Q: The target is a GIY-YIG nuclease family protein from Actinomycetes, possibly a single domain of it: MSRTVLPAGPVLTPPLLAGLALVGGRYLQAAYLRPLPWADRGHFDDLGVLTGIYLVTDISGRLRWLGQASRLDGLTGRLDGHDRDPGKRAVFSCVRVLHLDDLTPTEALDAVEGRCADLLGIRQSMKPRRWPLATNWLSLVA

The starting minibinder is: HKTRKLIAKLKFYFDEWEELLELLEELEIMREESKNEKEREKYKKLMEELEERIEKIMEKIIKIIKELKDD

A model of the two together, with the target as the first chain:
């Protein structure tokens, strides 16, 4: 039996979204920061998004998940995986995506995700979720 | 074939451009309303960085438009 814990993070305010739009550096292809309904997540497959960082919010607009996808699984594959969990499906309302270049190195992708976690201030408040460290983030994406 | 790819890119860049402009407007309002000088400076730096991103996106849009006209 899965014991997925779904802590709630912050509301994604304009200053947080602005910071998030900038973390991808030279790998950033596009920042889709308007909330897309979770049921419409297939839209990113239509846009050809494979690699990136995604943020999922609940009906109140609070962050419930921060994750990454690479071209190995693809963004839609990762999101559909979450949707198979009834607890996540009941909570997830909207998704936002930072589309990164498909050739983004794993170390850089991890650093971008970790930088997002630092900007959002969620490393303590959303335990037991853990995110990579953002060590050398700037040098990896500059 | 090439034209279809360029139009798709144009749509993506216009969408991001609009989103960043909306964020910029919201940051301006928050900066004007903030009583904390540290917060006001934070908003100012974010706005400057967003403006730089917006300029780069506009350059990409213009380049695509020129490519469409030449084809």
């Amino acid at each position: 039996m899965s014991r997925t814990v779904l802590p709630a993070g912050p509301v994604l305010t304009p200053p947080l979204l602005a910071g998030l739009a900038l973390v991808g550096g030279r790998y950033l292809q596009a920042a889709y920061l308007r909330p897309l309904p979770w049921a419409d997540r297939g839209h990113f497959d239509d846009l050809g998004v494979l690699t990136g960082i995604y943020l999922v919010t609940d009906i109140s607009g609070r962050l419930r998940w921060l994750g990454q996808a690479s071209r190995l699984d693809g963004l839609t594959g990762r999101l559909d995986g979450h949707d198979r969990d009834p607890g996540k499906r009941a909570v997830f309302s909207c998704v936002r995506v930072l589309h990164l270049d498909d050739l983004t190195p794993t170390e850089a992708l991890d650093a971008v995700e970790g930088r997002c976690a630092d900007l959002l201030g969620i490393r303590q408040s959303m335990k037991p979720r853990r995110w990579p460290l953002a060590t050398n983030w700037l040098s990896l994406v500059a | 074939h090439k034209t279809r790819k360029l139009i798709a890119k144009l749509k993506f860049y216009f969408d991001e451009w609009e989103e960043l402009l909306e964020l910029l407007e919201e940051l301006e309002i928050m900066r004007e309303e903030s009583k904390n000088e540290k917060e006001r400076e934070k908003y100012k730096k974010l706005m400057e960085e967003l403006e730089e991103r917006i300029e780069k996106i506009m350059e990409k849009i213009i380049k695509i438009i020129k490519e469409l006209k030449d084809d």

A: All structures and outcomes here are computed predictions, and none rests on a binding measurement.

Q: What does Glu16Arg/Glu49Val do? The binder's Glu16 lies against target Ala30 and Ala31, and its Glu49 against target Leu22.

A: Predicted binding is greatly reduced, and the binder cannot be placed reliably. A long, positive arginine may fit poorly beside those alanines, but either mutation could be responsible.

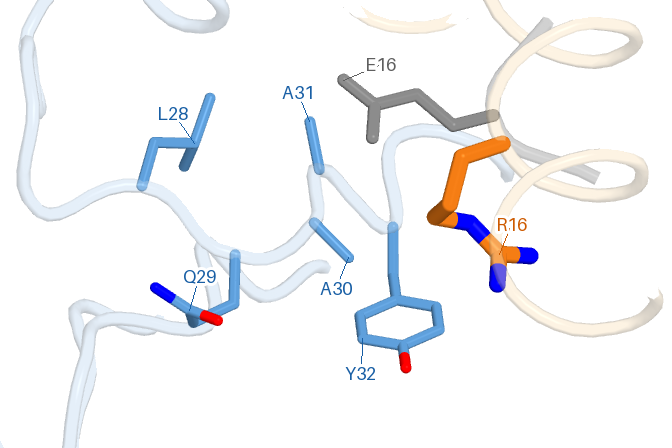
Glu16Arg near target Ala30 and Ala31, with the old side chain gray, the new one orange and target residues blue. These views use one predicted model apiece and draw its polar contacts as dashes; the text counts only contacts that most of the models share.

Q: And Leu50Glu/Arg53Phe? On the binder's second helix, Leu50 touches target Ala18 and Arg53 touches target Leu28.

A: The pair is computed to be unfavorable, and the binding position becomes uncertain. Burying a charge against nonpolar Ala18 is a plausible cost.

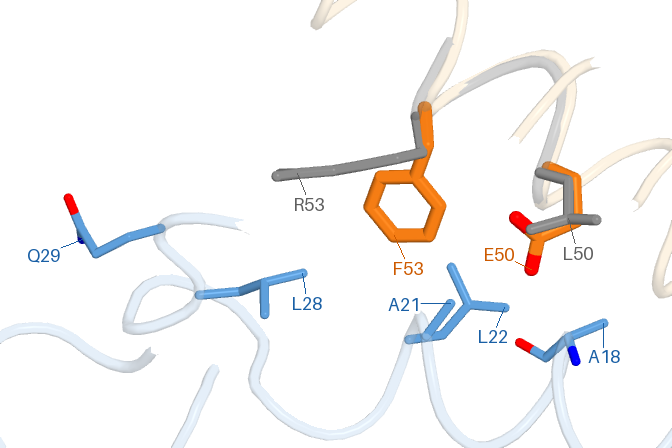
Leu50Glu/Arg53Phe, overlaid on the earlier pose, near target Ala18 and Leu28.

Q: What about Glu26Ala/Leu46Phe? Glu26 rests on target Pro14, and Leu46 on target Pro15 and Ala18.

A: The predicted effect is strongly negative, with no dependable pose. Alanine may be too short to reach Pro14, or phenylalanine too bulky for its site.

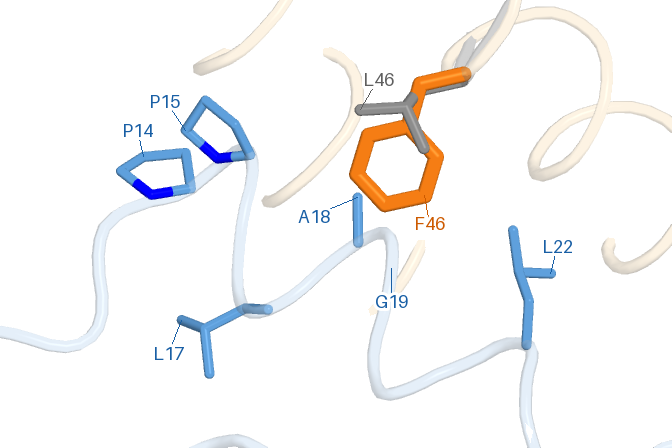
Leu46Phe, overlaid on the earlier pose, near target Pro15 and Ala18.

Q: Next is Glu19Ile/Leu23Ile, on the first helix. Glu19 hydrogen-bonds to the backbone of target Leu33 and touches Arg34, while Leu23 meets target Pro14 and Leu17.

A: Predicted binding is improved, and this design becomes the reference. Ile19 gives up the hydrogen bond but stays against Arg34, and Ile23 adds Ala18 to the leucine's contacts. Better nonpolar packing may outweigh the lost bond, though the credit belongs to the pair.

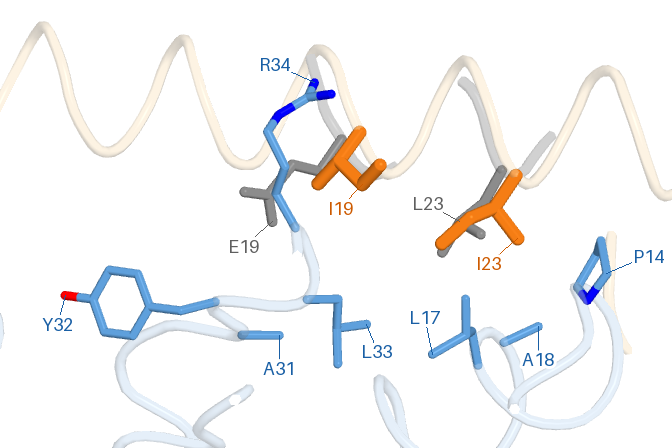
Glu19Ile/Leu23Ile among target Pro14, Leu17, Ala18, Leu33 and Arg34.

Q: How does Glu22Arg/Lys60Glu fare? In the reference, Glu22 forms a salt bridge with target Arg34, and Lys60 hydrogen-bonds to the backbone of target Gln29.

A: It comes out behind in the prediction. Arg22 puts a positive charge near Arg34, probably turning attraction into repulsion, and Glu60 makes no lasting contact.

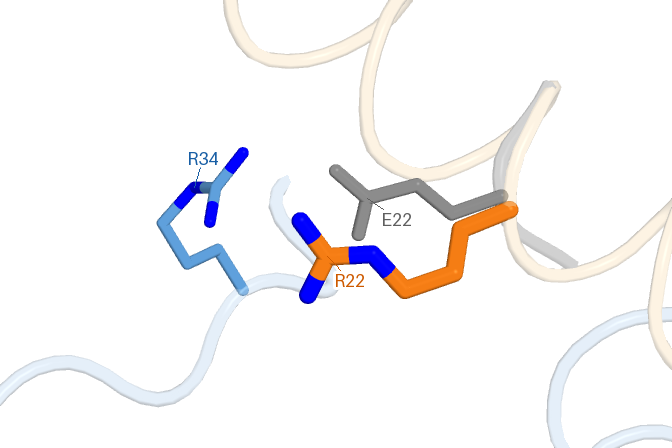
Glu22Arg beside target Arg34.

Q: Take Glu16Lys/Glu22Arg. Glu16 now hydrogen-bonds to the backbone of target Ala31 besides touching Ala30 and Ala31, and Glu22 pairs with Arg34.

A: This is predicted to destabilize the complex severely, leaving no trustworthy pose. The drop exceeds that of the previous round, which shared Glu22Arg, hinting that lysine at 16 adds its own penalty.

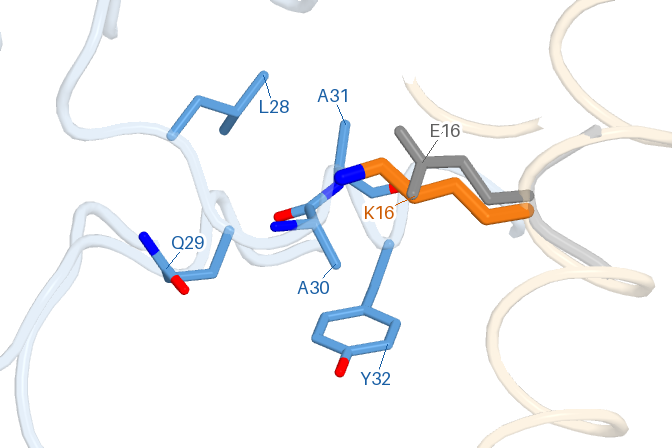
Glu16Lys, overlaid on the earlier pose, near target Ala30 and Ala31.

Q: What happens with Glu16His/Glu26Gln? The glutamates sit against the target's Ala30–Ala31 strand and Pro14, respectively.

A: Predicted binding is sharply reduced. Both new residues keep the old contacts, including the Ala31 hydrogen bond, so local contacts do not explain it. Elsewhere, binder Leu50 leaves Ala18 and binder Arg53 loses a hydrogen bond to the Gln29 backbone, suggesting that the second helix shifts.

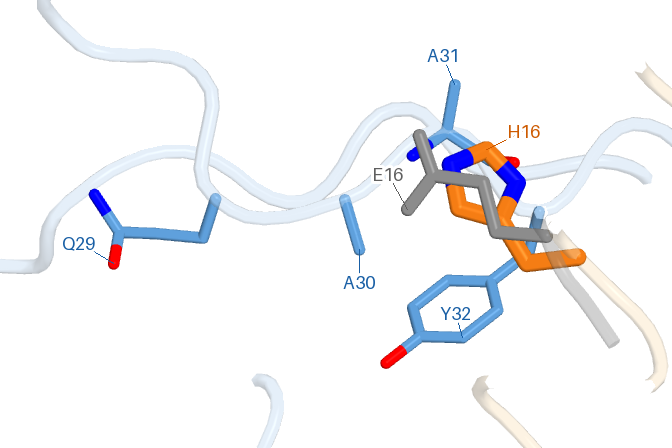
Glu16His beside target Ala30 and Ala31.

Q: And Leu20Ala/Glu22Met? Leu20 only grazes target Ala21 and Leu33, and Glu22 holds the salt bridge to Arg34.

A: The variant comes out far behind in the prediction. Ala20 has no stable contact, and uncharged Met22 merely brushes Arg34. Binder Ile23 also loses Pro14, and Leu50 loses Ala18. Besides the missing salt bridge, the smaller residue at 20 may leave neighboring side chains less supported.

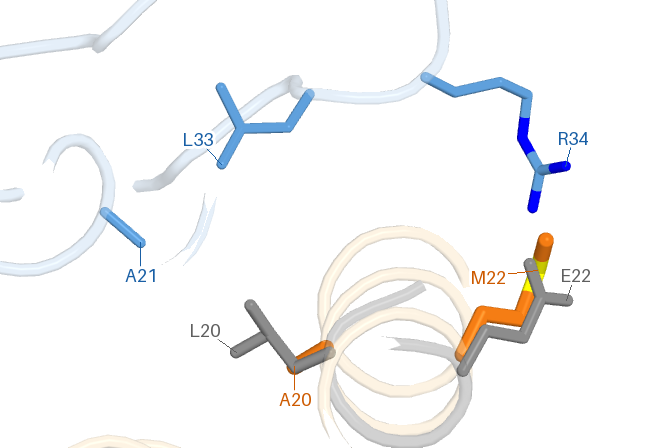
Leu20Ala/Glu22Met near target Ala21, Leu33 and Arg34.

Q: What of Tyr13Ser/Lys60Ser? Tyr13 lightly touches target Gln29, and Lys60 bonds to that residue's backbone.

A: Predicted binding is essentially unchanged, and the reference stays. Neither serine holds a contact with the target, so these interactions appear dispensable here. That also points to Glu22Arg as the likelier cost in Glu22Arg/Lys60Glu.

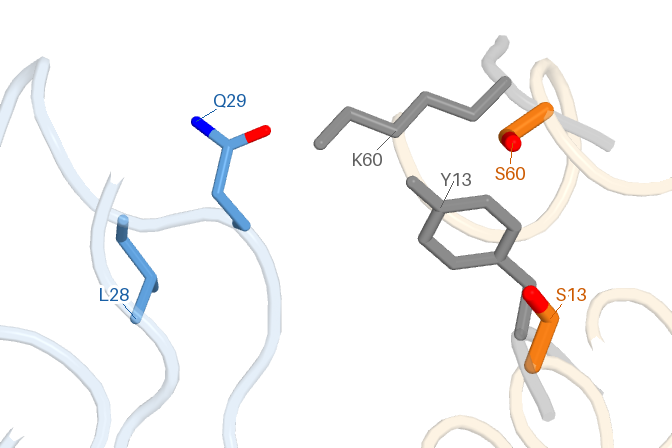
Tyr13Ser/Lys60Ser near target Leu28 and Gln29.

Q: How about Glu26Met/Tyr43Glu? Glu26 lies on target Pro14, and Tyr43 on target Pro15.

A: It is computed to be highly unfavorable. Met26 still touches Pro14, but Glu43 no longer engages the target. Binder Ile23 loses Pro14, and Arg53 its bond to Gln29. Aromatic rings pack well against proline, so removing the tyrosine may loosen this end of the interface.

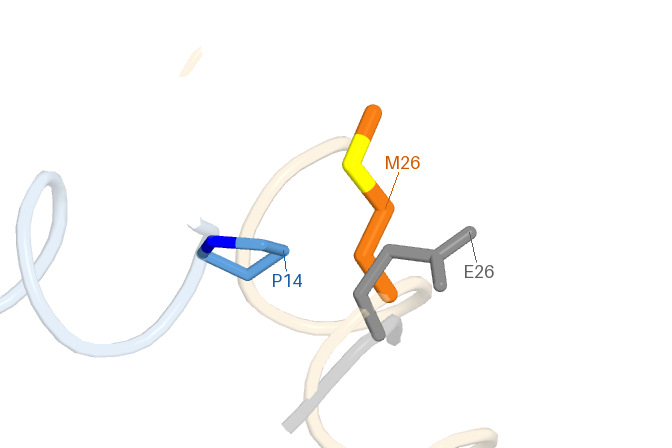
Glu26Met beside target Pro14.

Q: Consider Ile19Met/Tyr43Arg. Ile19 contacts target Arg34, and Tyr43 covers Pro15.

A: The predicted effect is negative. Met19 reaches Leu33 as well as Arg34, but Arg43 hardly meets Pro15. Again the missing ring is a reasonable suspect, although the more flexible methionine could contribute.

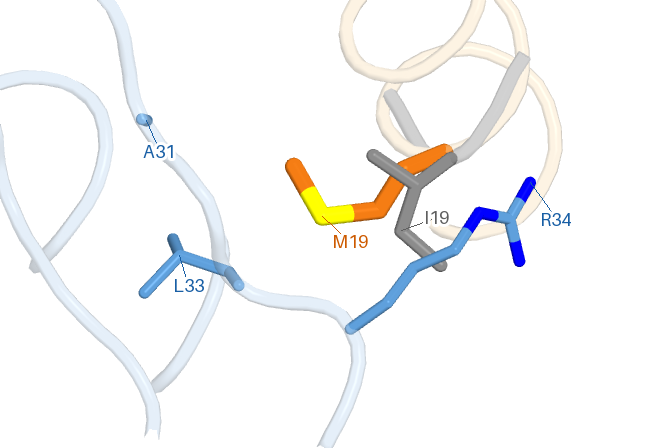
Ile19Met near target Leu33 and Arg34.

Q: What does Glu26Ala/Leu50Glu give? The old side chains touch target Pro14 and Ala18, respectively.

A: A large reduction in predicted binding, with no settled pose. Each mutation has already appeared in an unfavorable pair, consistent with alanine offering Pro14 too little and glutamate suiting Ala18 poorly.

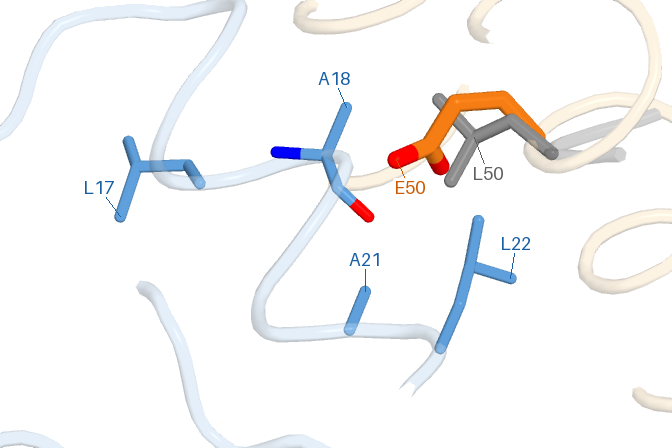
Leu50Glu, overlaid on the earlier pose, near target Ala18 and Leu22.

Q: And Phe12Asp/Lys56Val? Phe12 rests against target Leu47, while Lys56 has no persistent target contact.

A: These mutations are predicted to stabilize the complex and are carried into a new reference. Asp12 touches target Tyr32 and hydrogen-bonds to it, and binder Leu50 gains contact with Leu22. A carboxylate suits a tyrosine hydroxyl, which may explain the gain, but Val56 could help indirectly despite staying off the target.

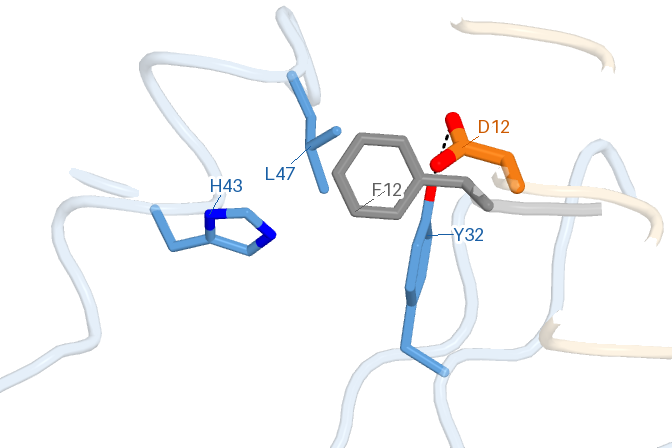
Phe12Asp near target Tyr32, His43 and Leu47.

Q: What about Glu16Tyr/Arg53Tyr? Glu16 lies along target Ala30 and Ala31, bonding to the latter's backbone, and Arg53 leans on target Leu28.

A: The predicted effect is very negative, and no reliable placement emerges. Rigid rings may fit badly where flexible side chains meet this stretch of the target.

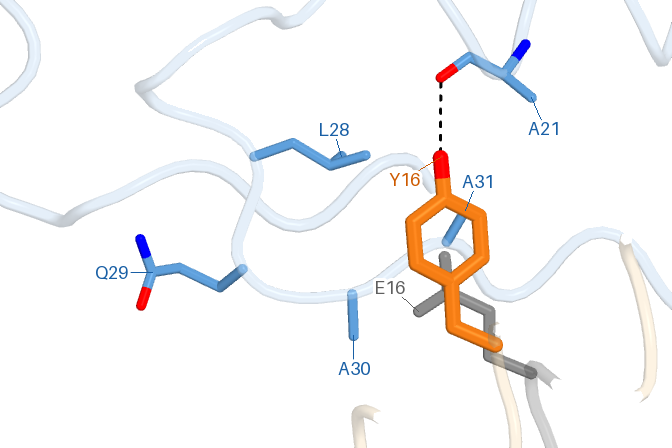
Glu16Tyr near target Ala30 and Ala31.

Q: How does Ile23Val/Arg53Lys compare? Ile23 touches target Pro14, Leu17 and Ala18, and Arg53 touches Leu28.

A: It comes out well behind in the prediction. Val23 keeps the same partners, Lys53 only skims Ala21, Leu28 and Ala31, and binder Leu50 loses Leu22. Keeping the chemical class is apparently not enough: valine fills less space, and lysine lacks arginine's broad, flat tip.

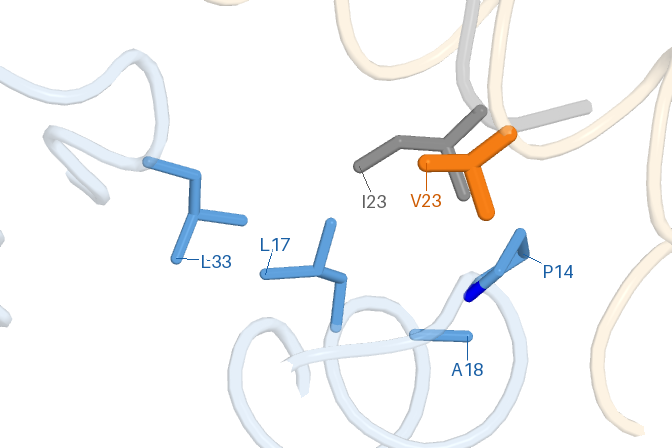
Ile23Val among target Pro14, Leu17 and Ala18.

Q: And Ile19Val/Leu46Asn? In this reference Ile19 contacts target Leu33 and Arg34, and Leu46 contacts Pro15 and Ala18.

A: Predicted binding is reduced. Val19 retains its partners, but Asn46 keeps only Ala18, and Leu50 again loses Leu22. A polar amide is probably a poorer match than leucine for this nonpolar surface.

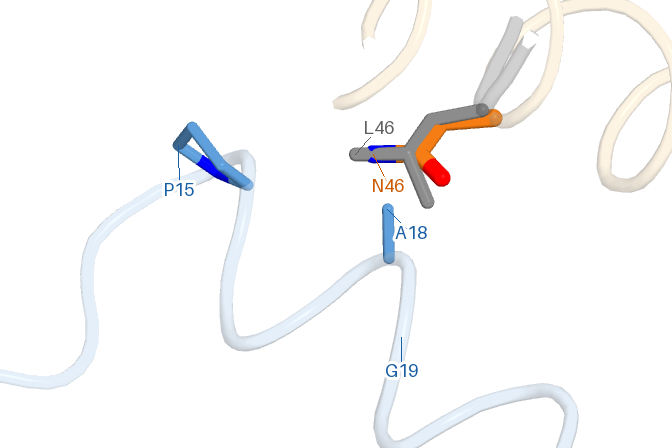
Leu46Asn near target Pro15, Ala18 and Gly19.

Q: What does Met30Leu/Glu49Leu do? Met30 touches target Pro14 and Pro15, and Glu49 touches target Leu22.

A: The pair is computed to be favorable and becomes the reference. Leu30 keeps only Pro15, and Leu49 stays on Leu22. Replacing a charge with a nonpolar side chain beside that leucine plausibly helps, though neither mutation is isolated. Valine at 49 fared badly, but it came with Glu16Arg and is less suited to a helix.

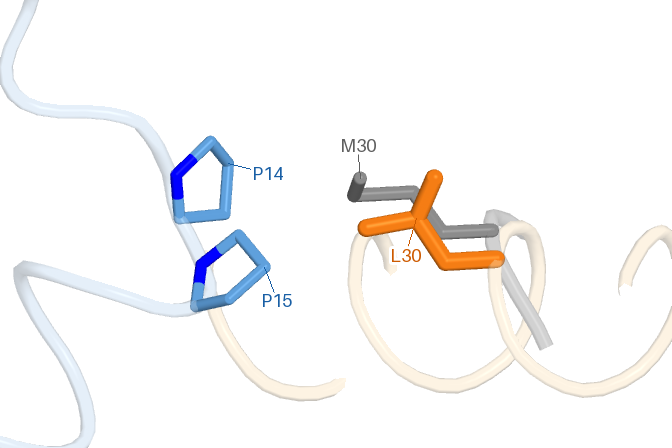
Met30Leu beside target Pro14 and Pro15.

Q: Which design is best overall?

A: This latest reference, carrying Phe12Asp/Glu19Ile/Leu23Ile/Met30Leu/Glu49Leu/Lys56Val. Its interface is modelled with confidence, and its predicted binding is greatly improved over the start.

Its sequence is: HKTRKLIAKLKDYFDEWEILLEILEELEILREESKNEKEREKYKKLMELLEERIEVIMEKIIKIIKELKDD

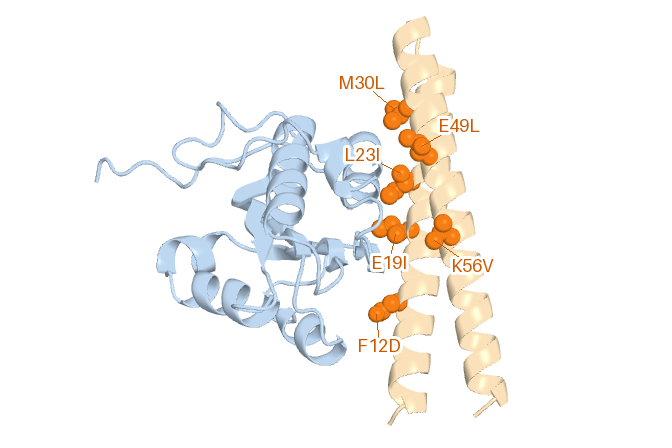
The whole final complex, with the target pale blue, the binder pale orange and side chains that differ from the start as orange spheres.

Q: What does this target want from a binder?

A: The predictions favor nonpolar cover for the target helix running from Pro14 to Leu22. The binder supplies Ile23 against Pro14, Leu17 and Ala18; Leu27, Leu30 and the Tyr43 ring against Pro15; Leu49 against Leu22; and Leu50 against Ala18 and Leu22. Nearby, Ile19 lies against target Leu33 and Arg34.

They also favor well-placed polar groups: binder Asp12 bonding to target Tyr32, Glu16 to the Ala31 backbone, Glu22 pairing with Arg34, and Arg53 lying on Leu28 while bonding to the Gln29 backbone. Binder Glu26, on Pro14, is worth keeping too, since every variant replacing it falls far behind for reasons the contacts leave unclear.

Because all mutations came in pairs, preferences at single positions remain inferences. With that limit, the predictions argue against replacing binder Glu16 or Arg53, putting a positive charge opposite target Arg34, shrinking binder residues 19, 20 or 23, and placing charged or strongly polar side chains at binder positions 43, 46 or 50.